Client: The target is the Mut7-C RNAse domain-containing protein from Candidatus Bathyarchaeota.

Target sequence: MRGSNSGRRRVKFIADAMLGKLVRWLRMLGEDVTYSNRFEDAELIAVAEKEHRVLLTRDSELHKRATSKGVAAFYVEGLTEAEKLAELAGRFGFTLAIDLKRSRCPRCNAEIQVTPKQKLAGKVEKTTLIYYNEFWKCSKCGRIYWQGAHWRGIRATLEEAKKIKGQQQLKFI

Starting minibinder: QVKFSPEEEPYMLDFWDALEKHVGPVSFNPWEQFEMLPEEQKKEILKELRKRIKEFKKRKGLKQ

Predicted starting complex, target first:
């Protein structure tokens, strides 16, 4: 009894190609999101069904097709990334905070790991290695990441999303 | 200066692919690296991105 619907469920997503920017956000927040700009609508629905993923889309026809087949789908209404993140965090219950130890690779969805800067000589530009001290590497695709100058903007977007989510919850109490 | 249109922002992963093809490894925020590129290279990357978006929209439209 106590395990059925009483806690936060571990929700997995699949997103259509028009949501590529949102996918980056969700993966950095630690959410499992399948994404390919090569999937046709039928493939999106089939993968969502097979892997028990919620299909995220802004395409009303795709949303209708998925729901008519009994596939979980969510029509994303927000216009800004903060609005989309607030909407999804409110519906699916994930935390609007990036913890890079929990983050997934924004490009391929796999785990990322802190990587010593000294192992990156010849793989990252020398000026980047001079200016930045912390680096992450994807365990699957091998891509290397660092927090660029716009990291402050990432934090600002998350704070705006939290604000929007809190306002929406007050309206529905 | 070369600017993204608002309609192109949802295709950030495609932008990442196009940028990486031209410059190699990119940060968690690839916009910074893009803005530092020569204008001719920026135009090439945006052309590639717009081609990918156009091809995607054509596939969605073929379901009429």
């Amino acid at each position: 009894m106590r395990g059925s619907n009483s806690g936060r469920r571990r929700v997995k997503f699949i997103a259509d190609a028009m949501l590529g920017k949102l996918v980056r956000w969700l993966r950095m927040l630690g959410e499992d999101v399948t994404y390919s700009n090569r999937f046709e609508d039928a493939e999106l629905i089939a993968v969502a069904e097979k892997e028990h993923r919620v299909l995220l889309t802004r395409d009303s026809e795709l949303h209708k097709r998925a729901t008519s087949k009994g596939v979980a789908a969510f029509y994303v209404e927000g216009l800004t990334e903060a609005e989309k993140l607030a909407e999804l965090a409110g519906r699916f219950g994930f935390t609007l905070a990036i913890d890079l130890k929990r983050s997934r690779c924004p490009r391929c969805n796999a785990e990322i790991q802190v990587t010593p800067k000294q192992k990156l000589a010849g793989k990252v530009e020398k000026t980047t290695l001079i200016y930045y001290n912390e680096f992450w590497k994807c365990s699957k695709c091998g891509r290397i990441y660092w927090q660029g100058a716009h990291w402050r903007g990432i934090r600002a977007t998350l704070e705006e999303a939290k604000k929007i989510k809190g306002q929406q919850q007050l309206k529905f109490i | 200066q070369v600017k993204f249109s608002p309609e192109e922002e949802p295709y950030m992963l495609d932008f990442w692919d196009a940028l990486e093809k031209h410059v190699g490894p990119v940060s968690f925020n690839p916009w910074e690296q893009f803005e530092m590129l020569p204008e001719e290279q920026k135009k090439e990357i945006l052309k590639e991105l717009r081609k990918r978006i156009k091809e995607f929209k054509k596939r969605k439209g073929l379901k009429q």

Consultant: Every structure and outcome here is a computed prediction, not a laboratory measurement.

Client: In the binder's first helix, Leu13 rests against the target's Gly20, Val23 and Tyr35. Does the L13I mutant hold on more tightly?

Consultant: Seemingly not; its predicted grip stays similar. Ile13 touches the target's Tyr35 and Arg107, apparently trading one set of contacts for a comparable one. Leucine stays.

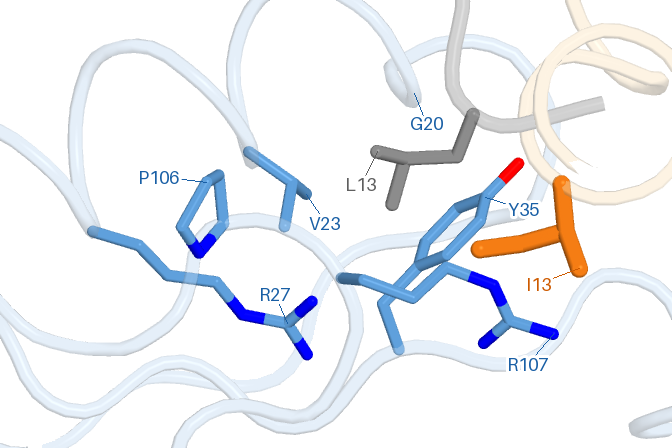
L13I near the target's Gly20, Val23, Tyr35 and Arg107, with the old side chain gray, the new one orange and target residues blue. Here and below, any dashes link polar atoms that lie close in one sampled model; the text counts only contacts that most of the models share.

Client: Is L13D, replacing that same leucine, predicted to strengthen or weaken binding?

Consultant: Predicted to strengthen it. The binder shifts, and its Asp13 forms a salt bridge with the target's Arg107. A negative charge probably suits this basic neighbor better than a hydrocarbon does. This mutant becomes the running best.

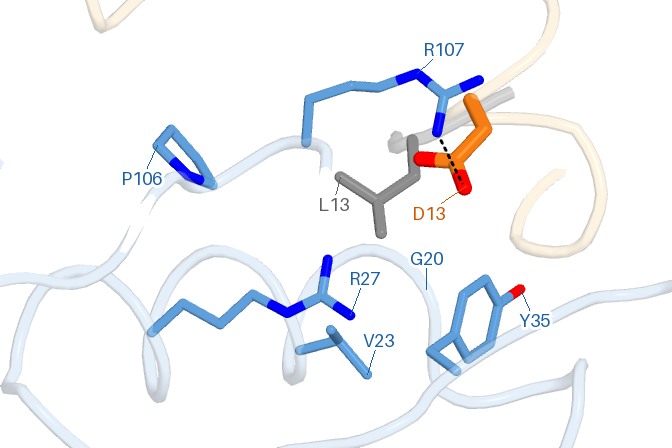
L13D among the target's Gly20, Val23, Tyr35 and Arg107.

Client: Further along that helix, Glu20 lies against the target's Arg143 in a salt bridge. Is E20Q expected to enhance or reduce affinity?

Consultant: Expected to reduce it. Gln20 still touches that arginine and hydrogen-bonds to it, but a neutral amide likely cannot replace the attraction between opposite charges. Glutamate stays.

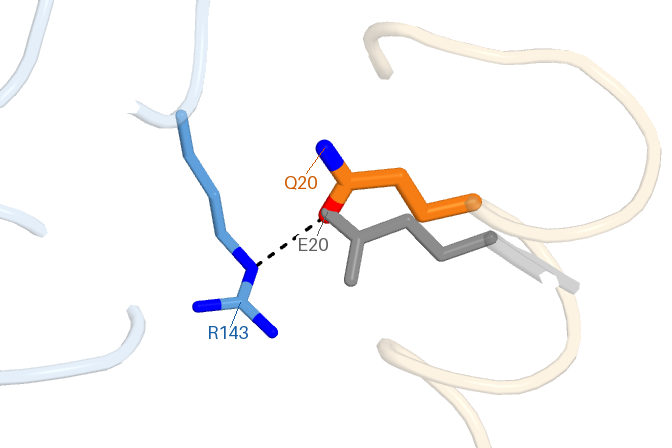
E20Q beside the target's Arg143.

Client: The binder's loop residue Phe28 sits among the target's Met28, Leu100, Pro106, Ile112, Trp136, Tyr145, Trp146, Gln147 and Trp151. What is predicted for target engagement with F28W?

Consultant: Probably stronger engagement. Trp28 keeps most of those neighbors and hydrogen-bonds to the backbone of the target's Trp146. The larger ring plausibly fills this mostly hydrophobic pocket more completely. F28W is carried forward.

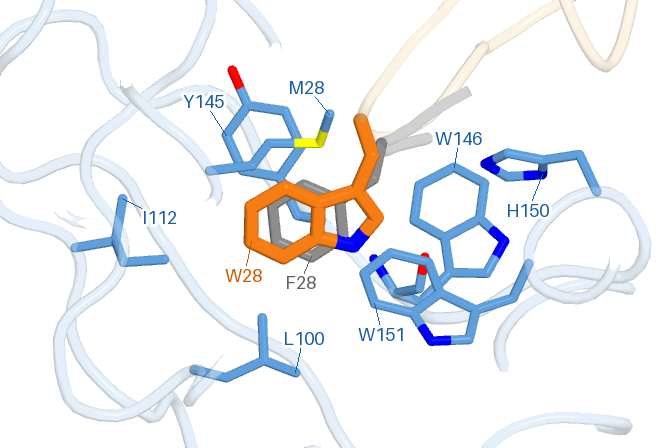
F28W amid the target's Met28, Leu100, Ile112, Tyr145, Trp146 and Trp151.

Client: Phe4, in the binder's opening loop, leans on the target's Lys21. Does F4Y give a tighter hold?

Consultant: Seemingly not; the modelled grip is much the same. Tyr4 meets the same lysine, and its added hydroxyl finds no evident partner. The running best is unchanged.

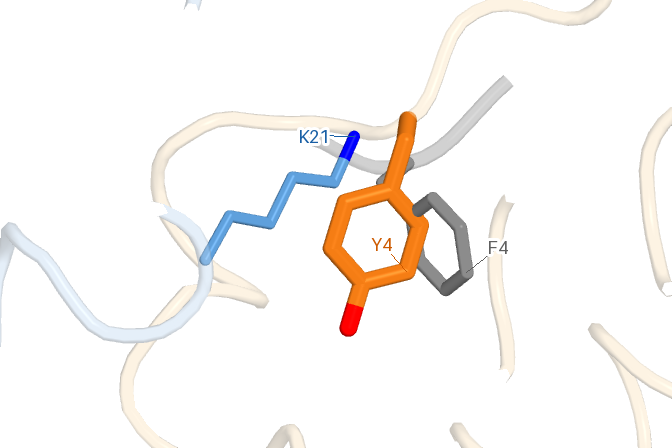
F4Y next to the target's Lys21.

Client: The binder's Trp28 occupies the pocket lined by the target's Leu100, Ile112 and Trp151. Is W28G predicted to strengthen or weaken binding?

Consultant: Predicted to weaken it greatly. Gly28 only grazes the target's Ile144 and Trp146, and the binder repositions. Removing the side chain presumably empties the pocket and loosens the loop, so tryptophan stays.

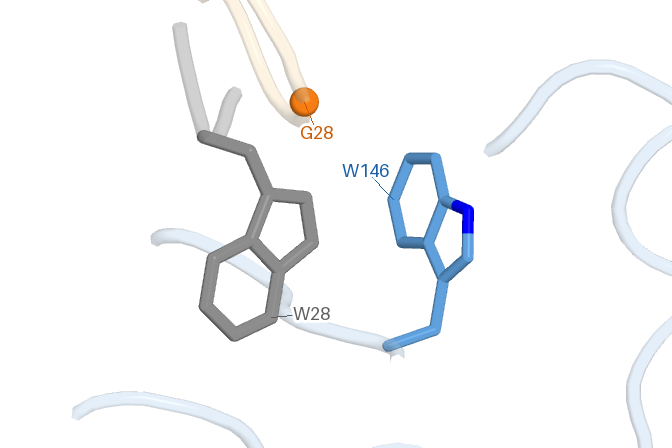
W28G near the target's Trp146, with the old binder overlaid on the new pose.

Client: The binder's loop residue Glu9 touches the target's Met18 and Lys21, bonds to its backbone at Gly20 and Lys21, and lies near its like-charged Glu81. Glu32, in the binder's second helix, touches the target's Gly153. Is E9Y+E32L expected to enhance or reduce affinity?

Consultant: Expected to do neither. Tyr9 keeps only the target's Met18, while Leu32 adds the target's Ile154. A loss may offset a gain, but the pair cannot establish that. Neither mutation is kept.

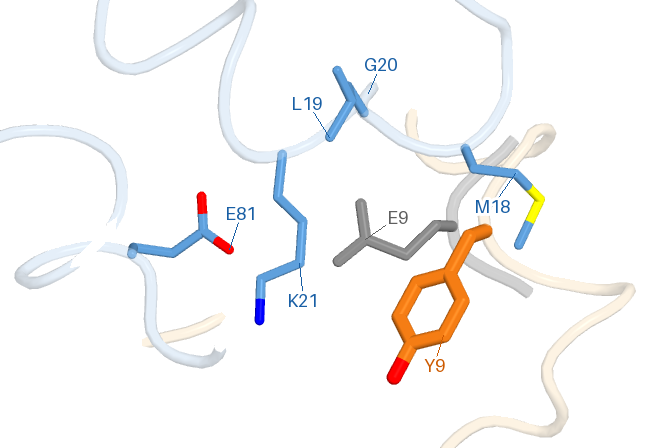
E9Y with the target's Met18, Gly20, Lys21 and Glu81.

Client: Pro6, in the binder's opening loop, has no consistent target contact. What consequence is predicted for P6V?

Consultant: Probably no change in engagement. Val6 merely brushes the target's Met18, likely too lightly to matter, and proline stays.

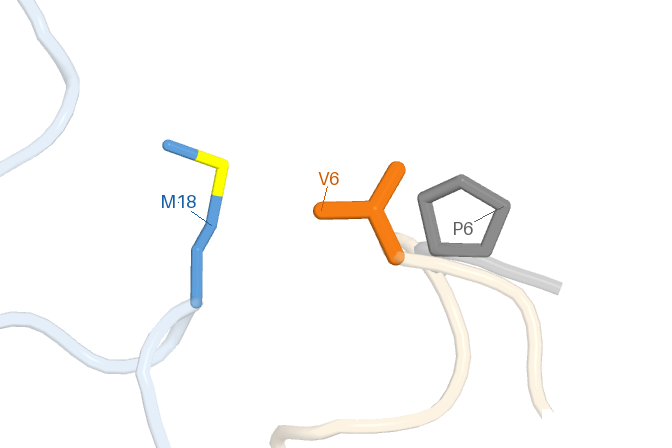
P6V near the target's Met18.

Client: The binder's Asp13 now forms salt bridges with the target's Arg24 and Arg107, nestling against the latter. Does D13E hold on more tightly?

Consultant: Seemingly not; its predicted grip loosens. Glu13 retains the salt bridges and adds a hydrogen bond from its backbone, but loses the close packing against the target's Arg107. Length appears to matter alongside charge, so aspartate stays.

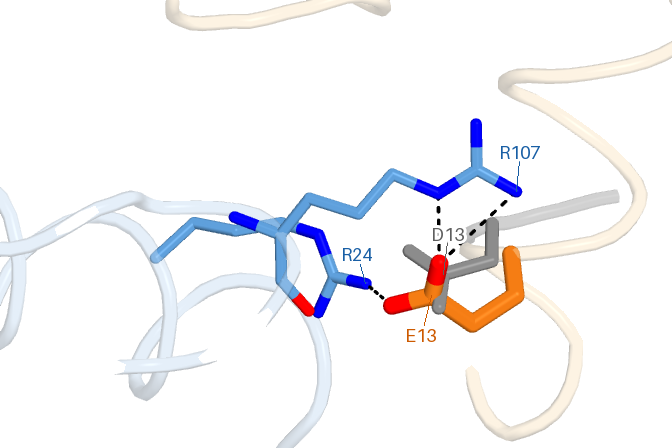
D13E beside the target's Arg24 and Arg107.

Client: The binder's Glu20 still pairs with the target's Arg143. Is E20F predicted to strengthen or weaken binding?

Consultant: Predicted to weaken it sharply. Phe20 lies against the arginine without a salt bridge, and the binder's Ser27 and Trp28 lose hydrogen bonds to the target's Trp146. As with glutamine, the missing charge is a likely cause. Glutamate remains.

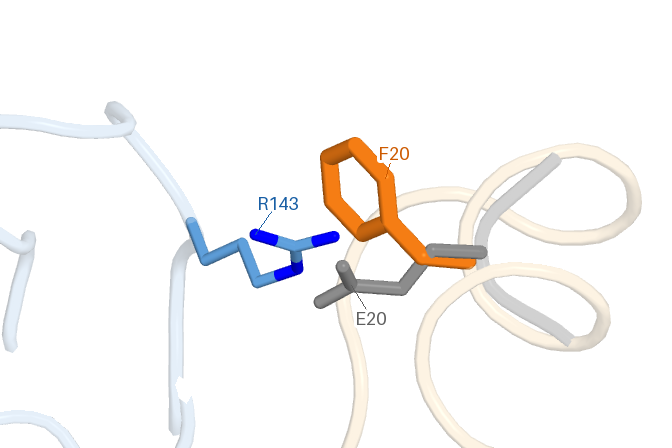
E20F by the target's Arg143, with the old binder overlaid on the new pose.

Client: The binder's loop residue Asn29 touches the target's Ile154. Is N29L expected to be affinity-enhancing or affinity-reducing?

Consultant: Expected to be enhancing. Leu29 keeps that contact and also reaches the target's Arg24, Trp25 and Met28. Leucine probably covers this largely nonpolar patch beside the pocket better than a polar amide can. N29L joins the running best.

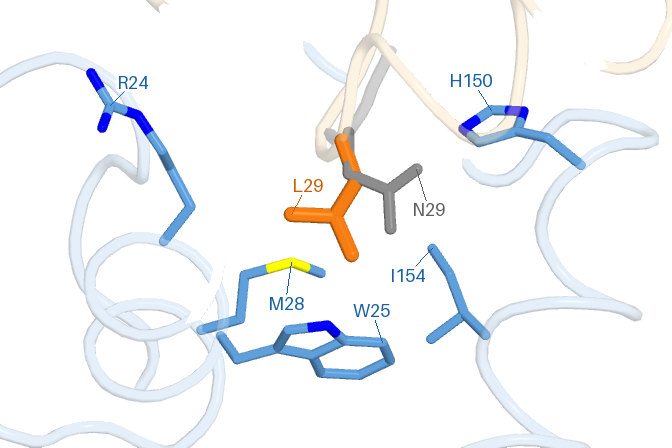
N29L among the target's Arg24, Trp25, Met28 and Ile154.

Client: The binder's Pro6 now skims the target's Met18. What is the prediction for P6E?

Consultant: Probably unchanged engagement. Glu6 makes only glancing contact with the target's Met18 and Arg58, with no salt bridge, so its charge seems to add little. The running best stands.

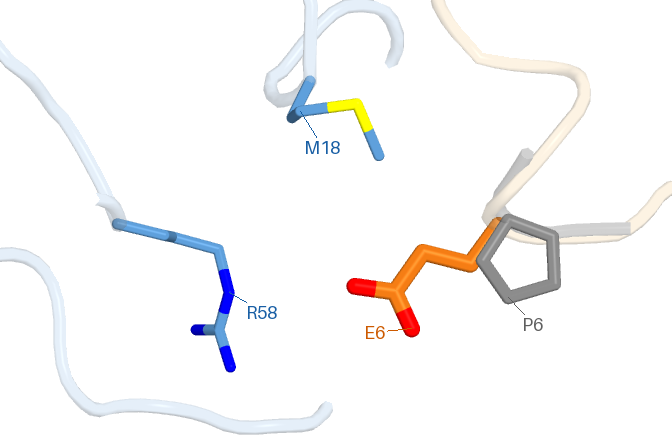
P6E near the target's Met18 and Arg58.

Client: D13Y replaces the binder's aspartate that pairs with the target's Arg24 and Arg107. Does this mutant grip more tightly?

Consultant: Seemingly not; its computed grip is far looser. Tyr13 touches the target's Tyr35, Pro106 and Arg107, and hydrogen-bonds to its Arg27 and Pro106 backbone. These contacts apparently cannot make up for the lost salt bridges, and aspartate stays.

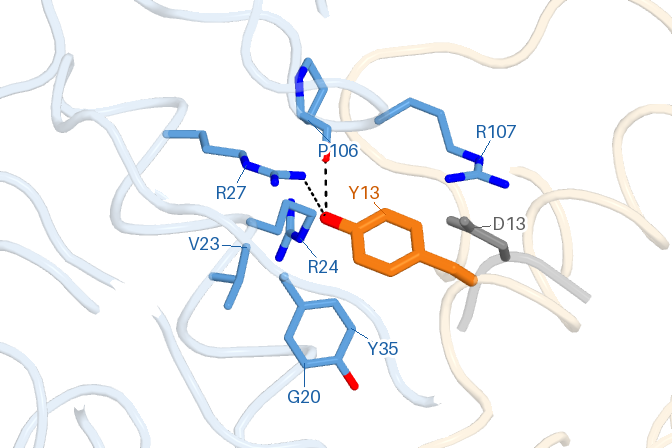
D13Y among the target's Arg24, Arg27, Tyr35, Pro106 and Arg107.

Client: D13W+Q33L changes that same aspartate and the binder's Gln33, which touches the target's His150 from the second helix. Is binding predicted to strengthen or weaken?

Consultant: Predicted to weaken substantially. Trp13 lies against the target's Arg24, Tyr35 and Arg107, while Leu33 still meets the histidine. Losing the salt bridges is a plausible cause, given D13Y, though neither mutation is isolated here. Both are dropped.

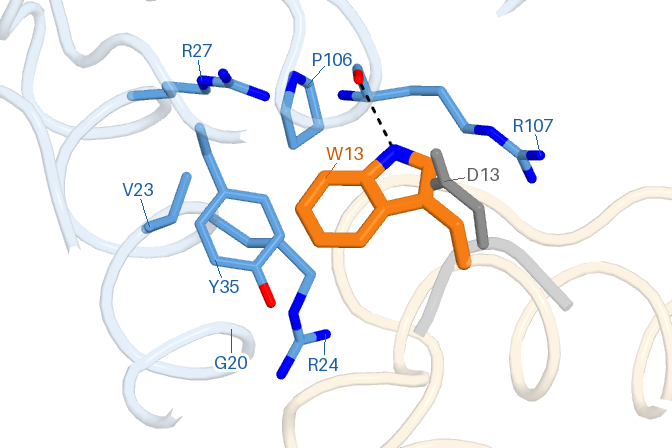
D13W with the target's Arg24, Tyr35 and Arg107.

Client: The binder's Pro6 brushes the target's Met18, and the binder's Glu32 now touches the target's His150 and Gly153. Is P6E+E32L expected to enhance or reduce affinity?

Consultant: Expected to enhance it, and both mutations are carried forward. Leu32 settles on the target's Ile154, while Glu6 only skims the target's Met18, Arg58 and Lys84. The binder's Trp31 also gains a hydrogen bond to the target's Glu81. Since P6E alone changes little in the same design, the leucine's hydrophobic contact probably helps, though it may depend on the accompanying mutation.

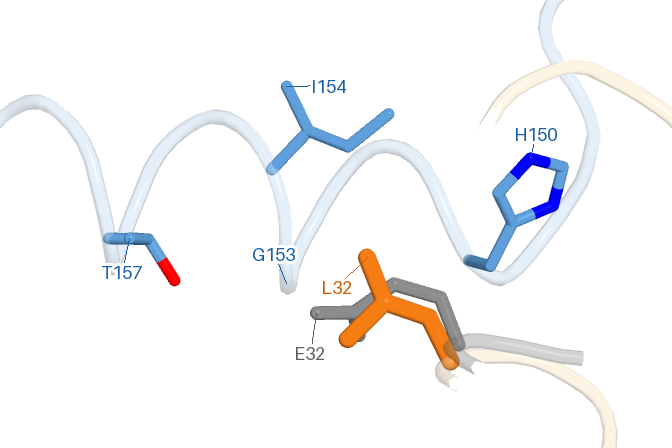
E32L near the target's His150, Gly153 and Ile154.

Client: Met12, in the binder's first helix, rests on the target's Lys21 and Arg24. What is predicted for M12N?

Consultant: Probably weaker engagement. Asn12 contacts the target's Tyr35 and Asn37 instead, and the binder's Phe4 and Glu9 lose contacts with that lysine. Methionine's long nonpolar chain may better suit the hydrocarbon stems of lysine and arginine. It stays.

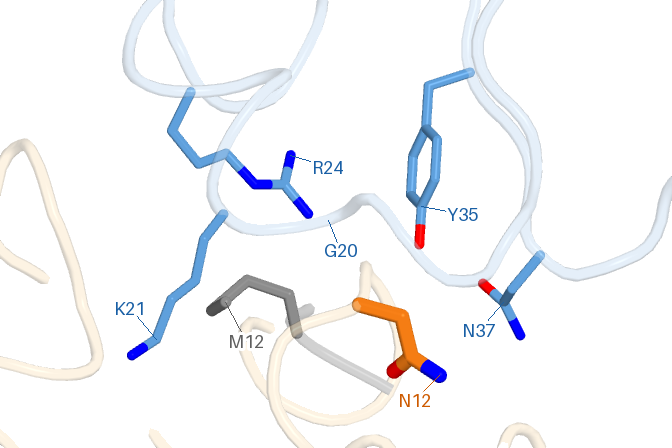
M12N among the target's Lys21, Arg24, Tyr35 and Asn37.

Client: Trp16, in the same binder helix, covers the target's Pro106, Arg107, Arg143 and Tyr145. The binder's loop residue Ser27 hydrogen-bonds with the target's Trp146 and His150. Does W16D+S27V hold on more tightly?

Consultant: Seemingly not; the predicted grip stays similar. Asp16 forms salt bridges with the target's Arg24 and Arg107, while Val27 rests against the target's Tyr145, Trp146 and His150. One site trades packing for polar contacts and the other does the reverse, perhaps evening out. Neither mutation is kept.

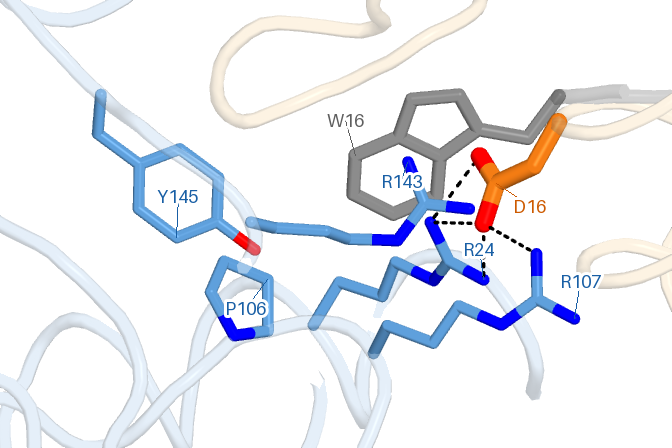
W16D with the target's Arg24, Pro106, Arg107, Arg143 and Tyr145.

Client: The binder's Glu9 bonds to the target's backbone at Gly20 and Lys21, and the binder's Glu20 pairs with the target's Arg143. Is E9P+E20Q predicted to strengthen or weaken binding?

Consultant: Predicted to weaken it greatly. Pro9 touches the target's Met18 but loses the hydrogen bonds, and Gln20 exchanges its salt bridge for a hydrogen bond. E20Q alone is unfavorable in an earlier design, and proline may add to the cost. Both are dropped.

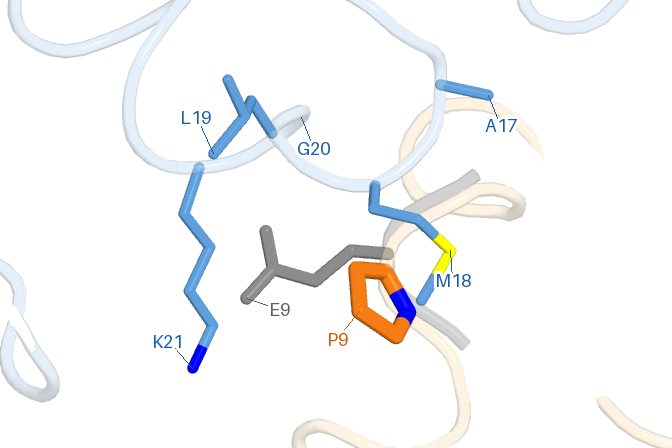
E9P near the target's Met18, Gly20 and Lys21.

Client: Which design is best overall?

Consultant: The one carrying P6E+L13D+F28W+N29L+E32L. It is predicted to bind far better than the starting design, with a confidently modelled interface.

Final sequence: QVKFSEEEEPYMDDFWDALEKHVGPVSWLPWLQFEMLPEEQKKEILKELRKRIKEFKKRKGLKQ

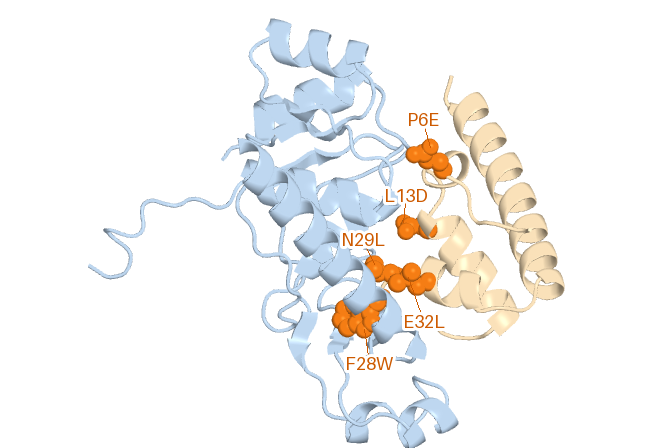
The final complex, with the target pale blue, the binder pale orange and side chains that differ from the start as orange spheres.

Client: What does this target want from a binder?

Consultant: The predictions favor a hydrophobic anchor combined with well-placed acids. The anchor is a large aromatic at binder position 28, with tryptophan the best of those tried, in the pocket around the target's Leu100, Ile112 and Trp151. Leucine at binder position 29 extends the nonpolar contact over the target's Trp25 and Ile154. Leucine at 32 is also favored, at least alongside glutamate at 6.

The acids belong on the binder's first helix: a short aspartate at 13 for the target's Arg24 and Arg107, and glutamate at 20 for its Arg143. The predictions also favor keeping the binder's Met12 against the target's Lys21 and Arg24. Single mutations at binder positions 4 and 6 matter little, and 16 and 27 tolerate a joint swap.

They argue against emptying the pocket, neutralizing binder position 20, putting asparagine at 12, or using a longer acid or an aromatic at 13. At the binder's Asp13 and Glu20, a ring's packing appears to be a poor substitute for a matching charge.